Interviewer: A tryptophan sits on a loop in this site of our target, an ASCH domain-containing protein from Streptococcus.

The target sequence is MSSVMSFWPSVYDRIKRGEKNIEFRRVFPKENRFAYMYVTKPVKAIKGIIYFGEKHTLSELKVIYKNNPNMLAQIENNPDSYRFGVDIIGFKEIEPITLEELRKNIPDFVALQSYLLLENNPLLADFIKKRG

The starting minibinder is NKEAKKAMKELKKLIKELKKSKGSSRKKIMKIIKKIRKAIKKLAKASKKLRKEAKRYSSEVKDILDDMGDLEVEAQSLTDDFIEKLGNDSDLN

A model of the two together, with the target as the first chain:
């Protein structure tokens, strides 16, 4: 039902300021209304929640960016990078959960992947709920 | 570990090159981005290989995998920012 997704610090800040309206991902879970935001180095922590609205297919993305030929070319040339775009409809900060704290409670946790499904990671889901 | 560190070093070099290209022509920026995309694929492949070959994740392996993941996100986000700017920002010149 929810996930943890990785964000570069400047992208996190743009979302926090309301300056980013669509999040692009190669893979997007079918019923993912929100995700916990893991912010990469130097932050290395889960510190936010992003709320999602409408999910756009590749065809819909081409309409959205119809007046942006460089973006259209990028979409057509990198389908794995832009398979889905999802509207960002909300944002909330939470008390940060550092990578060090995560690893103490989930020893094999590695923040390499761009997202994790919490339904497949019950220890992580329980830990985040208790902290958050 | 050696292959992973090499892939990271190559990608870091290209990221620096992209940052230095601010204000350059669209053609030059897109050329660097194409190289970065190839380097991201190499990094992802090295990361997958390291995960399979590491039967247990030592502290060093965990740190390398974390750094590879963070770098991949940085590279993807930075290239997306440059592409968005080229399409929506006439002020580059």
């Amino acid at each position: 039902m929810s996930s943890v997704m990785s964000f570069w610090p400047s992208v996190y800040d743009r979302i926090k300021r309301g300056e980013k309206n669509i999040e692009f991902r190669r893979v997007f879970p079918k019923e993912n209304r929100f995700a916990y935001m893991y912010v990469t180095k130097p932050v290395k922590a889960i510190k936010g929640i992003i709320y999602f609205g409408e999910k756009h297919t590749l065809s819909e993305l081409k309409v959205i960016y119809k007046n942006n030929p460089n973006m259209l070319a990028q979409i057509e040339n990198n389908p794995d990078s832009y398979r889905f775009g999802v509207d960002i409809i909300g944002f909330k900060e939470i008390e940060p959960i550092t990578l060090e704290e995560l690893r103490k409670n989930i020893p094999d946790f590695v923040a390499l992947q761009s997202y994790l499904l919490l339904e497949n990671n019950p220890l992580l889901a329980d830990f985040i709920k208790k902290r958050g | 570990n050696k292959e992973a560190k090499k892939a990271m070093k190559e990608l870091k070099k290209l990221i620096k090159e992209l940052k230095k290209s601010k204000g350059s022509s669209r053609k030059k920026i897109m050329k660097i981005i194409k190289k970065i995309r190839k380097a991201i694929k190499k990094l992802a492949k090295a990361s997958k290989k390291l995960r399979k070959e590491a039967k247990r994740y030592s502290s060093e392996v965990k740190d390398i995998l974390d750094d590879m993941g963070d770098l991949e996100v940085e590279a993807q986000s930075l290239t997306d920012d440059f592409i968005e700017k080229l399409g929506n920002d006439s002020d580059l010149n």

What lies against that tryptophan?

Designer: The binder's third helix meets it, at the target's Trp8. All structures and binding effects here are computed, and none is measured.

Interviewer: In the first round, is the binder with D66L+E74I worse than the running best, our starting design?

Designer: Yes, it is predicted to be far worse. Asp66 forms a salt bridge with the target's Arg103 and a hydrogen bond to its Ala111 backbone, while Glu74 rests against Trp8. Leucine can make neither bond, but the variant has no reliable pose, and either mutation could be responsible.

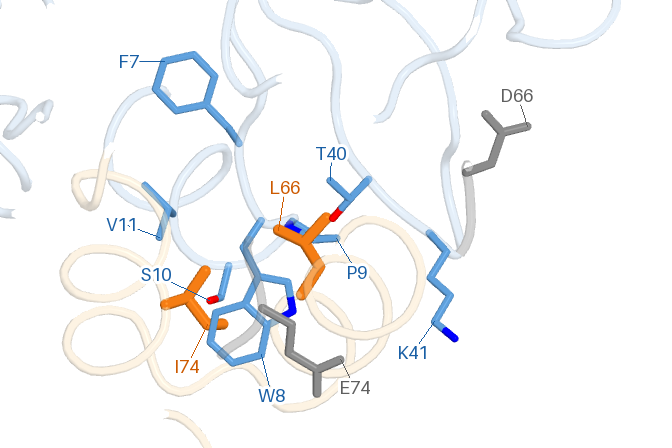
D66L+E74I overlaid on the earlier pose near Trp8, Thr40 and Lys41, with old side chains gray, new ones orange and target residues blue. Throughout, dashed lines are the polar contacts of just the one model drawn; a bond that most other predictions lack is treated as absent in the text.

Interviewer: Is K62L better, worse or the same?

Designer: Far worse, by prediction. Lys62 lies against the target's Arg103 and Val110 and hydrogen-bonds to its Pro107 backbone. Leucine's side chain cannot supply that bond, which may matter in this design, as the docking becomes uncertain.

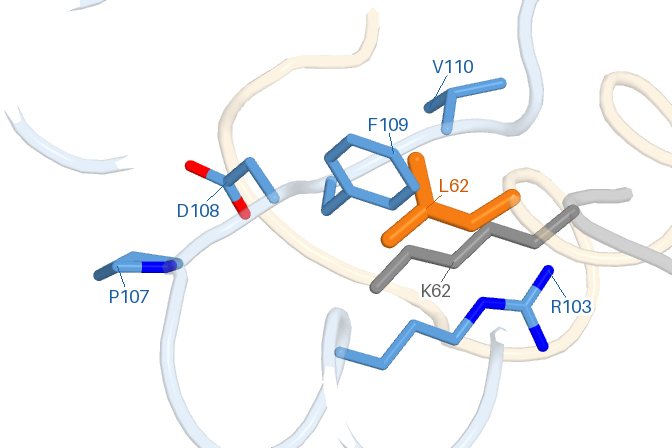
K62L beside the target's Arg103, Pro107 and Val110.

Interviewer: Sort D70G+G87H: stronger binder, weaker binder or no change?

Designer: A much weaker predicted binder, with no dependable placement. Asp70 meets the target's Thr40 and hydrogen-bonds to its Lys41 backbone. Glycine removes that side chain and tends to loosen helices. Histidine also adds bulk where Gly87 grazes the target's Asn68 and Asn70.

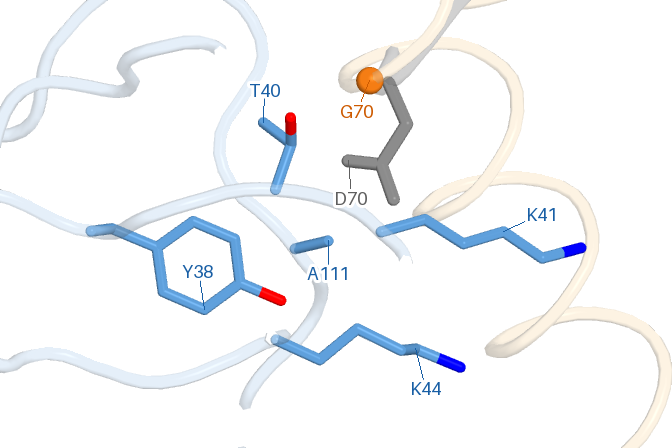
D70G near the target's Thr40 and Lys41.

Interviewer: What about R37E+E74L? Worth it?

Designer: Probably not; predicted binding falls sharply and no clear pose emerges. Arg37, on the second helix, touches the target's Asn78. Glutamate reverses its charge, while leucine removes the acid beside Trp8. Their effects can't be separated.

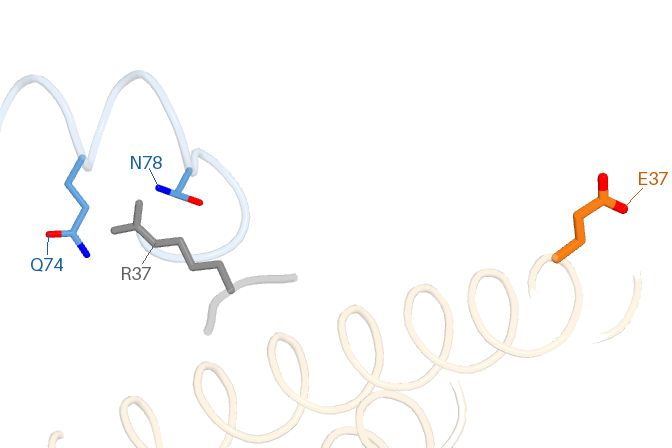
R37E overlaid on the earlier pose, near the target's Gln74 and Asn78.

Interviewer: Is S77V worse than the running best?

Designer: Yes, far worse in the prediction, and without a trustworthy pose. The binder's small Ser77 sits against Trp8. Valine branches close to the backbone, so it may crowd the ring or strain the helix.

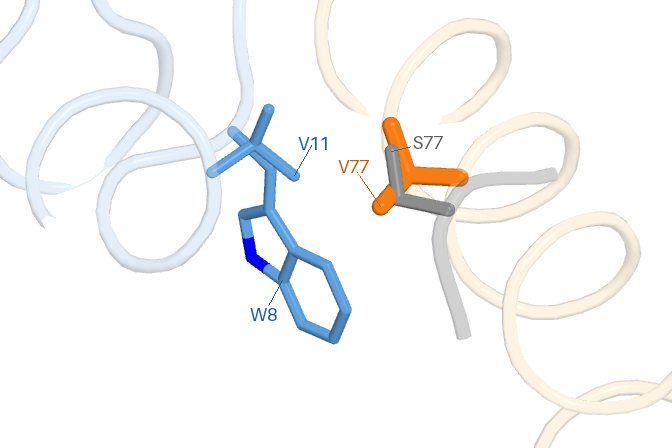
S77V beside the target's Trp8 and Val11.

Interviewer: Does R37N+D70E come out better, worse or the same?

Designer: Worse, as modelled, with uncertain docking. Asparagine shortens the reach toward the target's Asn78. Glutamate keeps Asp70's charge but is longer, possibly too long for the bond to the target's Lys41 backbone. Either could contribute.

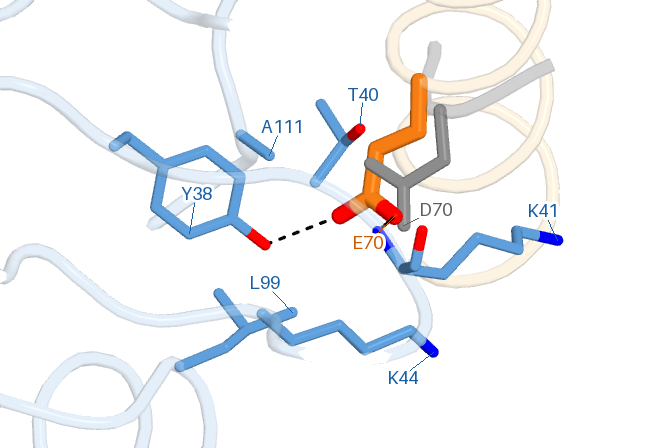
D70E near the target's Tyr38, Thr40 and Lys41.

Interviewer: Which bin for R51H+D81H: stronger, weaker or unchanged?

Designer: Much weaker, the prediction says. Arg51 only brushes the target's Val110, Leu112 and Gln113, whereas Asp81 pairs with its Arg14. Mostly neutral histidine would give up that salt bridge, though no credible pose remains to show what matters.

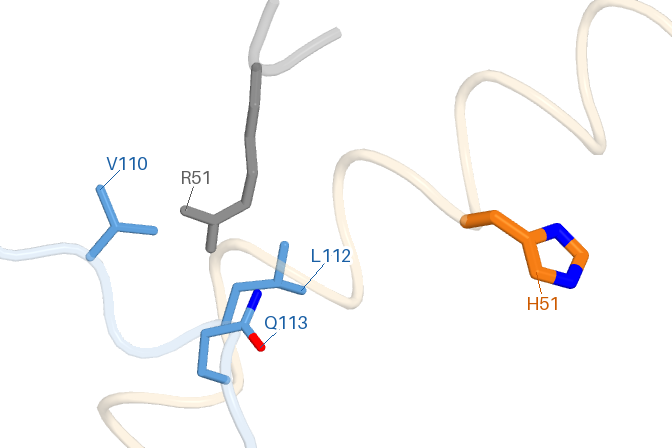
R51H overlaid on the earlier pose, near the target's Val110, Leu112 and Gln113.

Interviewer: Is L65I+D70Q worth making?

Designer: Probably not; a large loss of binding is expected, and the complex is poorly defined. Isoleucine reshapes Leu65's hydrophobic contact with the target's Val110. Glutamine lengthens and neutralizes Asp70, next to the target's positively charged Lys41. Both are plausible costs.

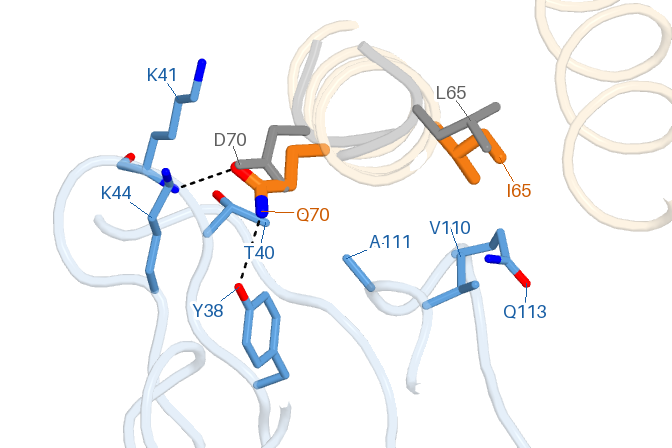
L65I+D70Q near the target's Thr40, Lys41 and Val110.

Interviewer: Is R51A+E74M worse than the running best?

Designer: Yes, it is predicted to be worse, with no settled pose. Alanine gives up Arg51's faint contacts, and methionine replaces Glu74 against Trp8. Every hydrophobic replacement for Glu74 so far accompanies a loss, but always alongside another mutation.

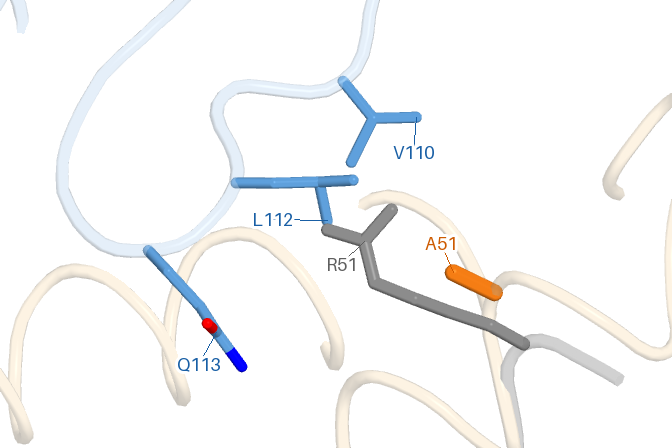
R51A near the target's Val110, Leu112 and Gln113.

Interviewer: And M30K+V73E: better, worse or the same?

Designer: Worse, by computation, and not placed with confidence. Met30 has no consistent target contact, but Val73 nestles among the target's Ser6, Phe7, Trp8 and Thr40. Burying a charge there is the likelier problem, though this pair doesn't isolate it.

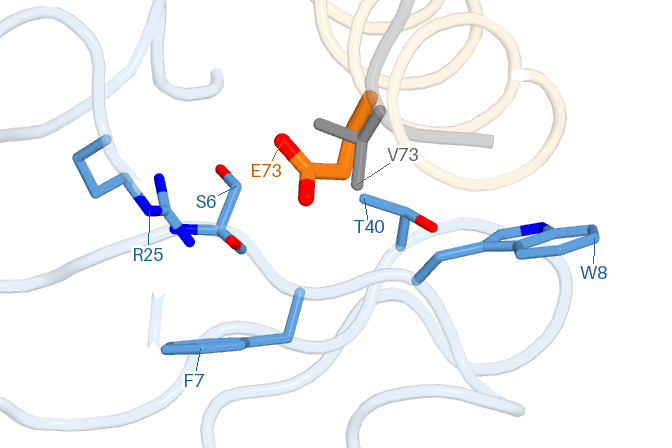
V73E among the target's Ser6, Phe7, Trp8 and Thr40.

Interviewer: Sort R37I: stronger, weaker or no change?

Designer: Much weaker in predicted binding, with no reliable pose. Arg37's contact with the target's Asn78 looks modest, yet changing it alone is costly. I infer that this polar edge prefers a long, polar side chain.

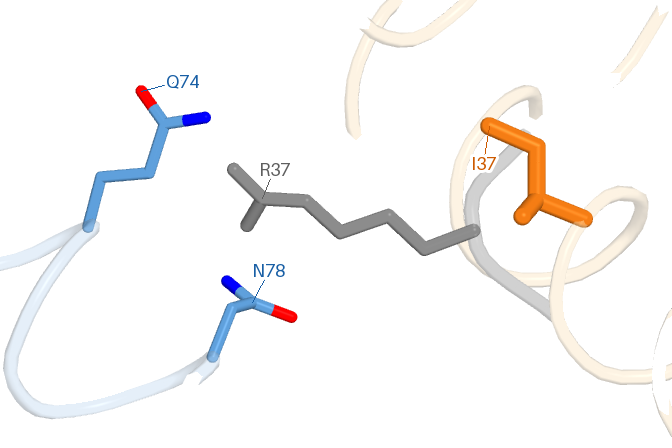
R37I overlaid on the earlier pose, near the target's Gln74 and Asn78.

Interviewer: I'm thinking about E72H+E84R. Worth it?

Designer: Probably, yes. A gain in binding is predicted, and this becomes the running best. Glu72 has no steady partner, whereas His72 meets the target's Gln113. Arg84 trades Glu84's salt bridge with the target's Arg14 for contacts with its Asn70 and Gln74, despite the nearby like charge.

Elsewhere, the binder's Asp63 pairs with the target's Arg103 and its Val73 reaches Gln113, while its Tyr57 and Ile83 lose contact with Val110 and Gln74, respectively. The new contacts seem to outweigh the losses, but neither mutation earns the credit alone.

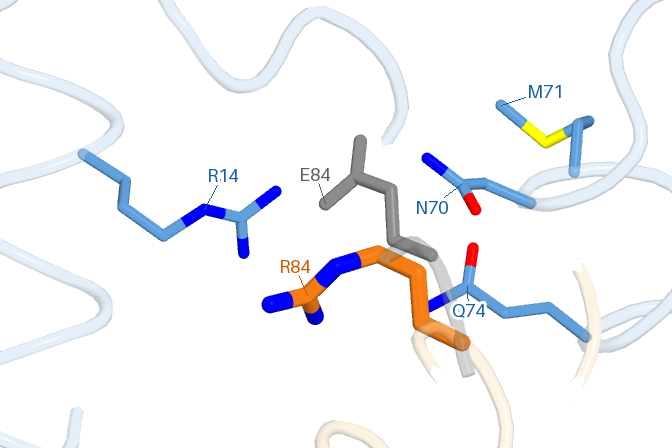
E84R near the target's Arg14, Asn70 and Gln74.

Interviewer: Is D66Q+L86F worse than that running best?

Designer: No, it is predicted to be better, and both mutations carry forward. Gln66 gives up the salt bridge to the target's Arg103 but keeps the Leu99 contact and Ala111 backbone bond, adding a hydrogen bond to Tyr38 and contact with Val110. Unlike leucine, glutamine can still hydrogen-bond here, which may be why it fits. Phe86 skims the target's Ala73 and Asn77, where Leu86 has no steady contact.

The binder's Asp70 also gains a bond to the target's Tyr38, and other contacts shift, so the gain belongs to the pair.

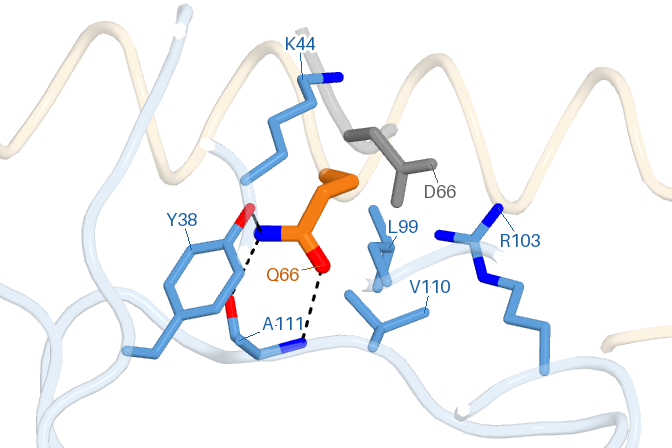
D66Q among the target's Tyr38, Arg103, Val110 and Ala111.

Interviewer: Is R37I+D91N better, worse or the same?

Designer: Far worse, as predicted, with doubtful docking. Arg37 now hydrogen-bonds to the target's Asn78 and Asn77 backbone, which isoleucine's side chain cannot do. Asp91, in a loop, has no regular partner, so the earlier result for R37I points toward that mutation.

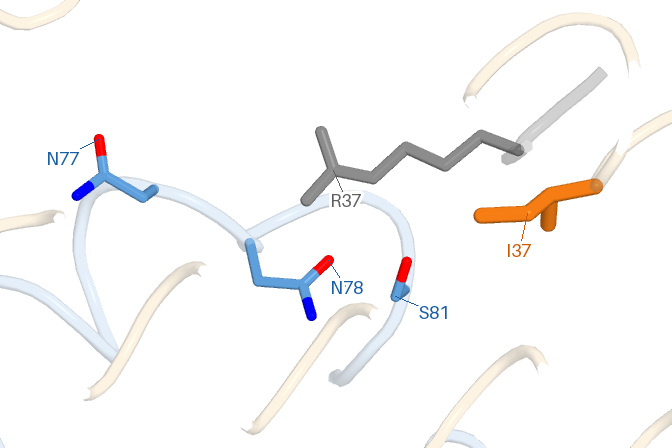
R37I near the target's Asn77, Asn78 and Ser81.

Interviewer: Sort K62L on the current design: stronger, weaker or no change?

Designer: A stronger predicted binder, and the new running best. Leu62 loses lysine's bond to the target's Pro107 backbone, keeps its own backbone bond to Arg103 and the contacts with Asp108 and Val110, and now also rests against Arg103. The binder's Arg37 loses its bond to the target's Asn78.

This same mutation does badly in the starting design. Perhaps the contacts gained since then hold the helix in place, making lysine's bond dispensable and letting leucine ease repulsion with Arg103.

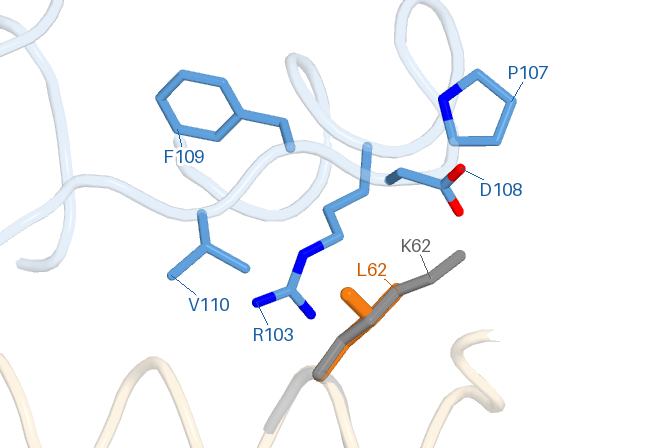
K62L beside the target's Arg103, Asp108 and Val110.

Interviewer: Would R37K+R84Y be worth it?

Designer: Not for binding; about the same is expected, so the running best stays. Lys37 bonds to the target's Asn78, replacing arginine's contacts with Asn77 and Pro79. Tyr84 keeps the links to the target's Asn70, adds Met71 and removes the like charge near Arg14, which pairs with the binder's Asp81. Both may be tolerated, or their effects may cancel.

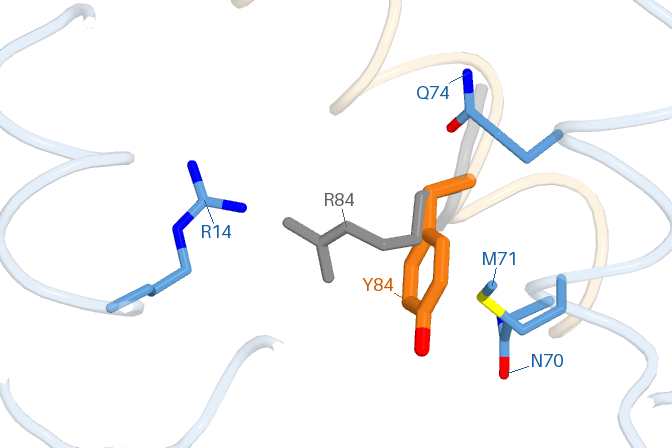
R84Y near the target's Arg14, Asn70 and Met71.

Interviewer: Is D70I+R84K worse than the running best?

Designer: Yes, far worse by prediction, with no convincing pose. Isoleucine cannot make Asp70's bonds to the target's Tyr38 and Lys41 backbone. Lysine keeps Arg84's charge, so I suspect D70I more, without proof.

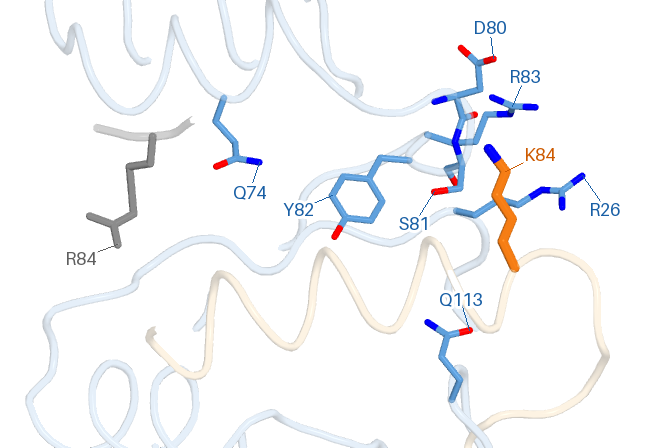
R84K overlaid on the earlier pose, with the target's Gln74, Asp80 and Tyr82 among the residues drawn.

Interviewer: Which design is best overall?

Designer: The one carrying K62L+D66Q+E72H+E84R+L86F. It is predicted to bind far better than the start, with a confidently modelled interface.

Its sequence is NKEAKKAMKELKKLIKELKKSKGSSRKKIMKIIKKIRKAIKKLAKASKKLRKEAKRYSSEVLDILQDMGDLHVEAQSLTDDFIRKFGNDSDLN

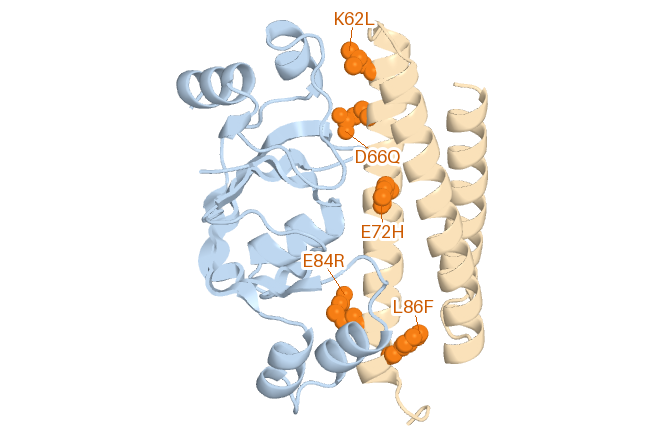
The final complex, with the target pale blue, the binder pale orange and side chains that differ from the start as orange spheres.

Interviewer: What does this target want from a binder?

Designer: The predictions favor a helix lying across the target's Trp8, with hydrophobic Val73 and small Ser77 against the ring and Glu74 and Leu78 alongside. They favor hydrogen-bonding Gln66 and Asp70 facing the target's Tyr38 and the backbone at Ala111 and Lys41. Leu65 covers the target's Val110, joined by Leu62 only in the later design, and Asp63 and Asp67 pair with its Arg103 and Lys44.

At the edges, the binder's His72 meets the target's Gln113 and its Asp80 bonds to Gln74 and Tyr82. Binder position 37 appears to need a long, positive hydrogen-bond donor, while 84 accommodates arginine or tyrosine.

The predictions argue against valine at 77 and isoleucine at 37. Less certainly, because those mutations come in pairs, they discourage charge at 73, hydrophobic replacements at 74 and replacing Asp70.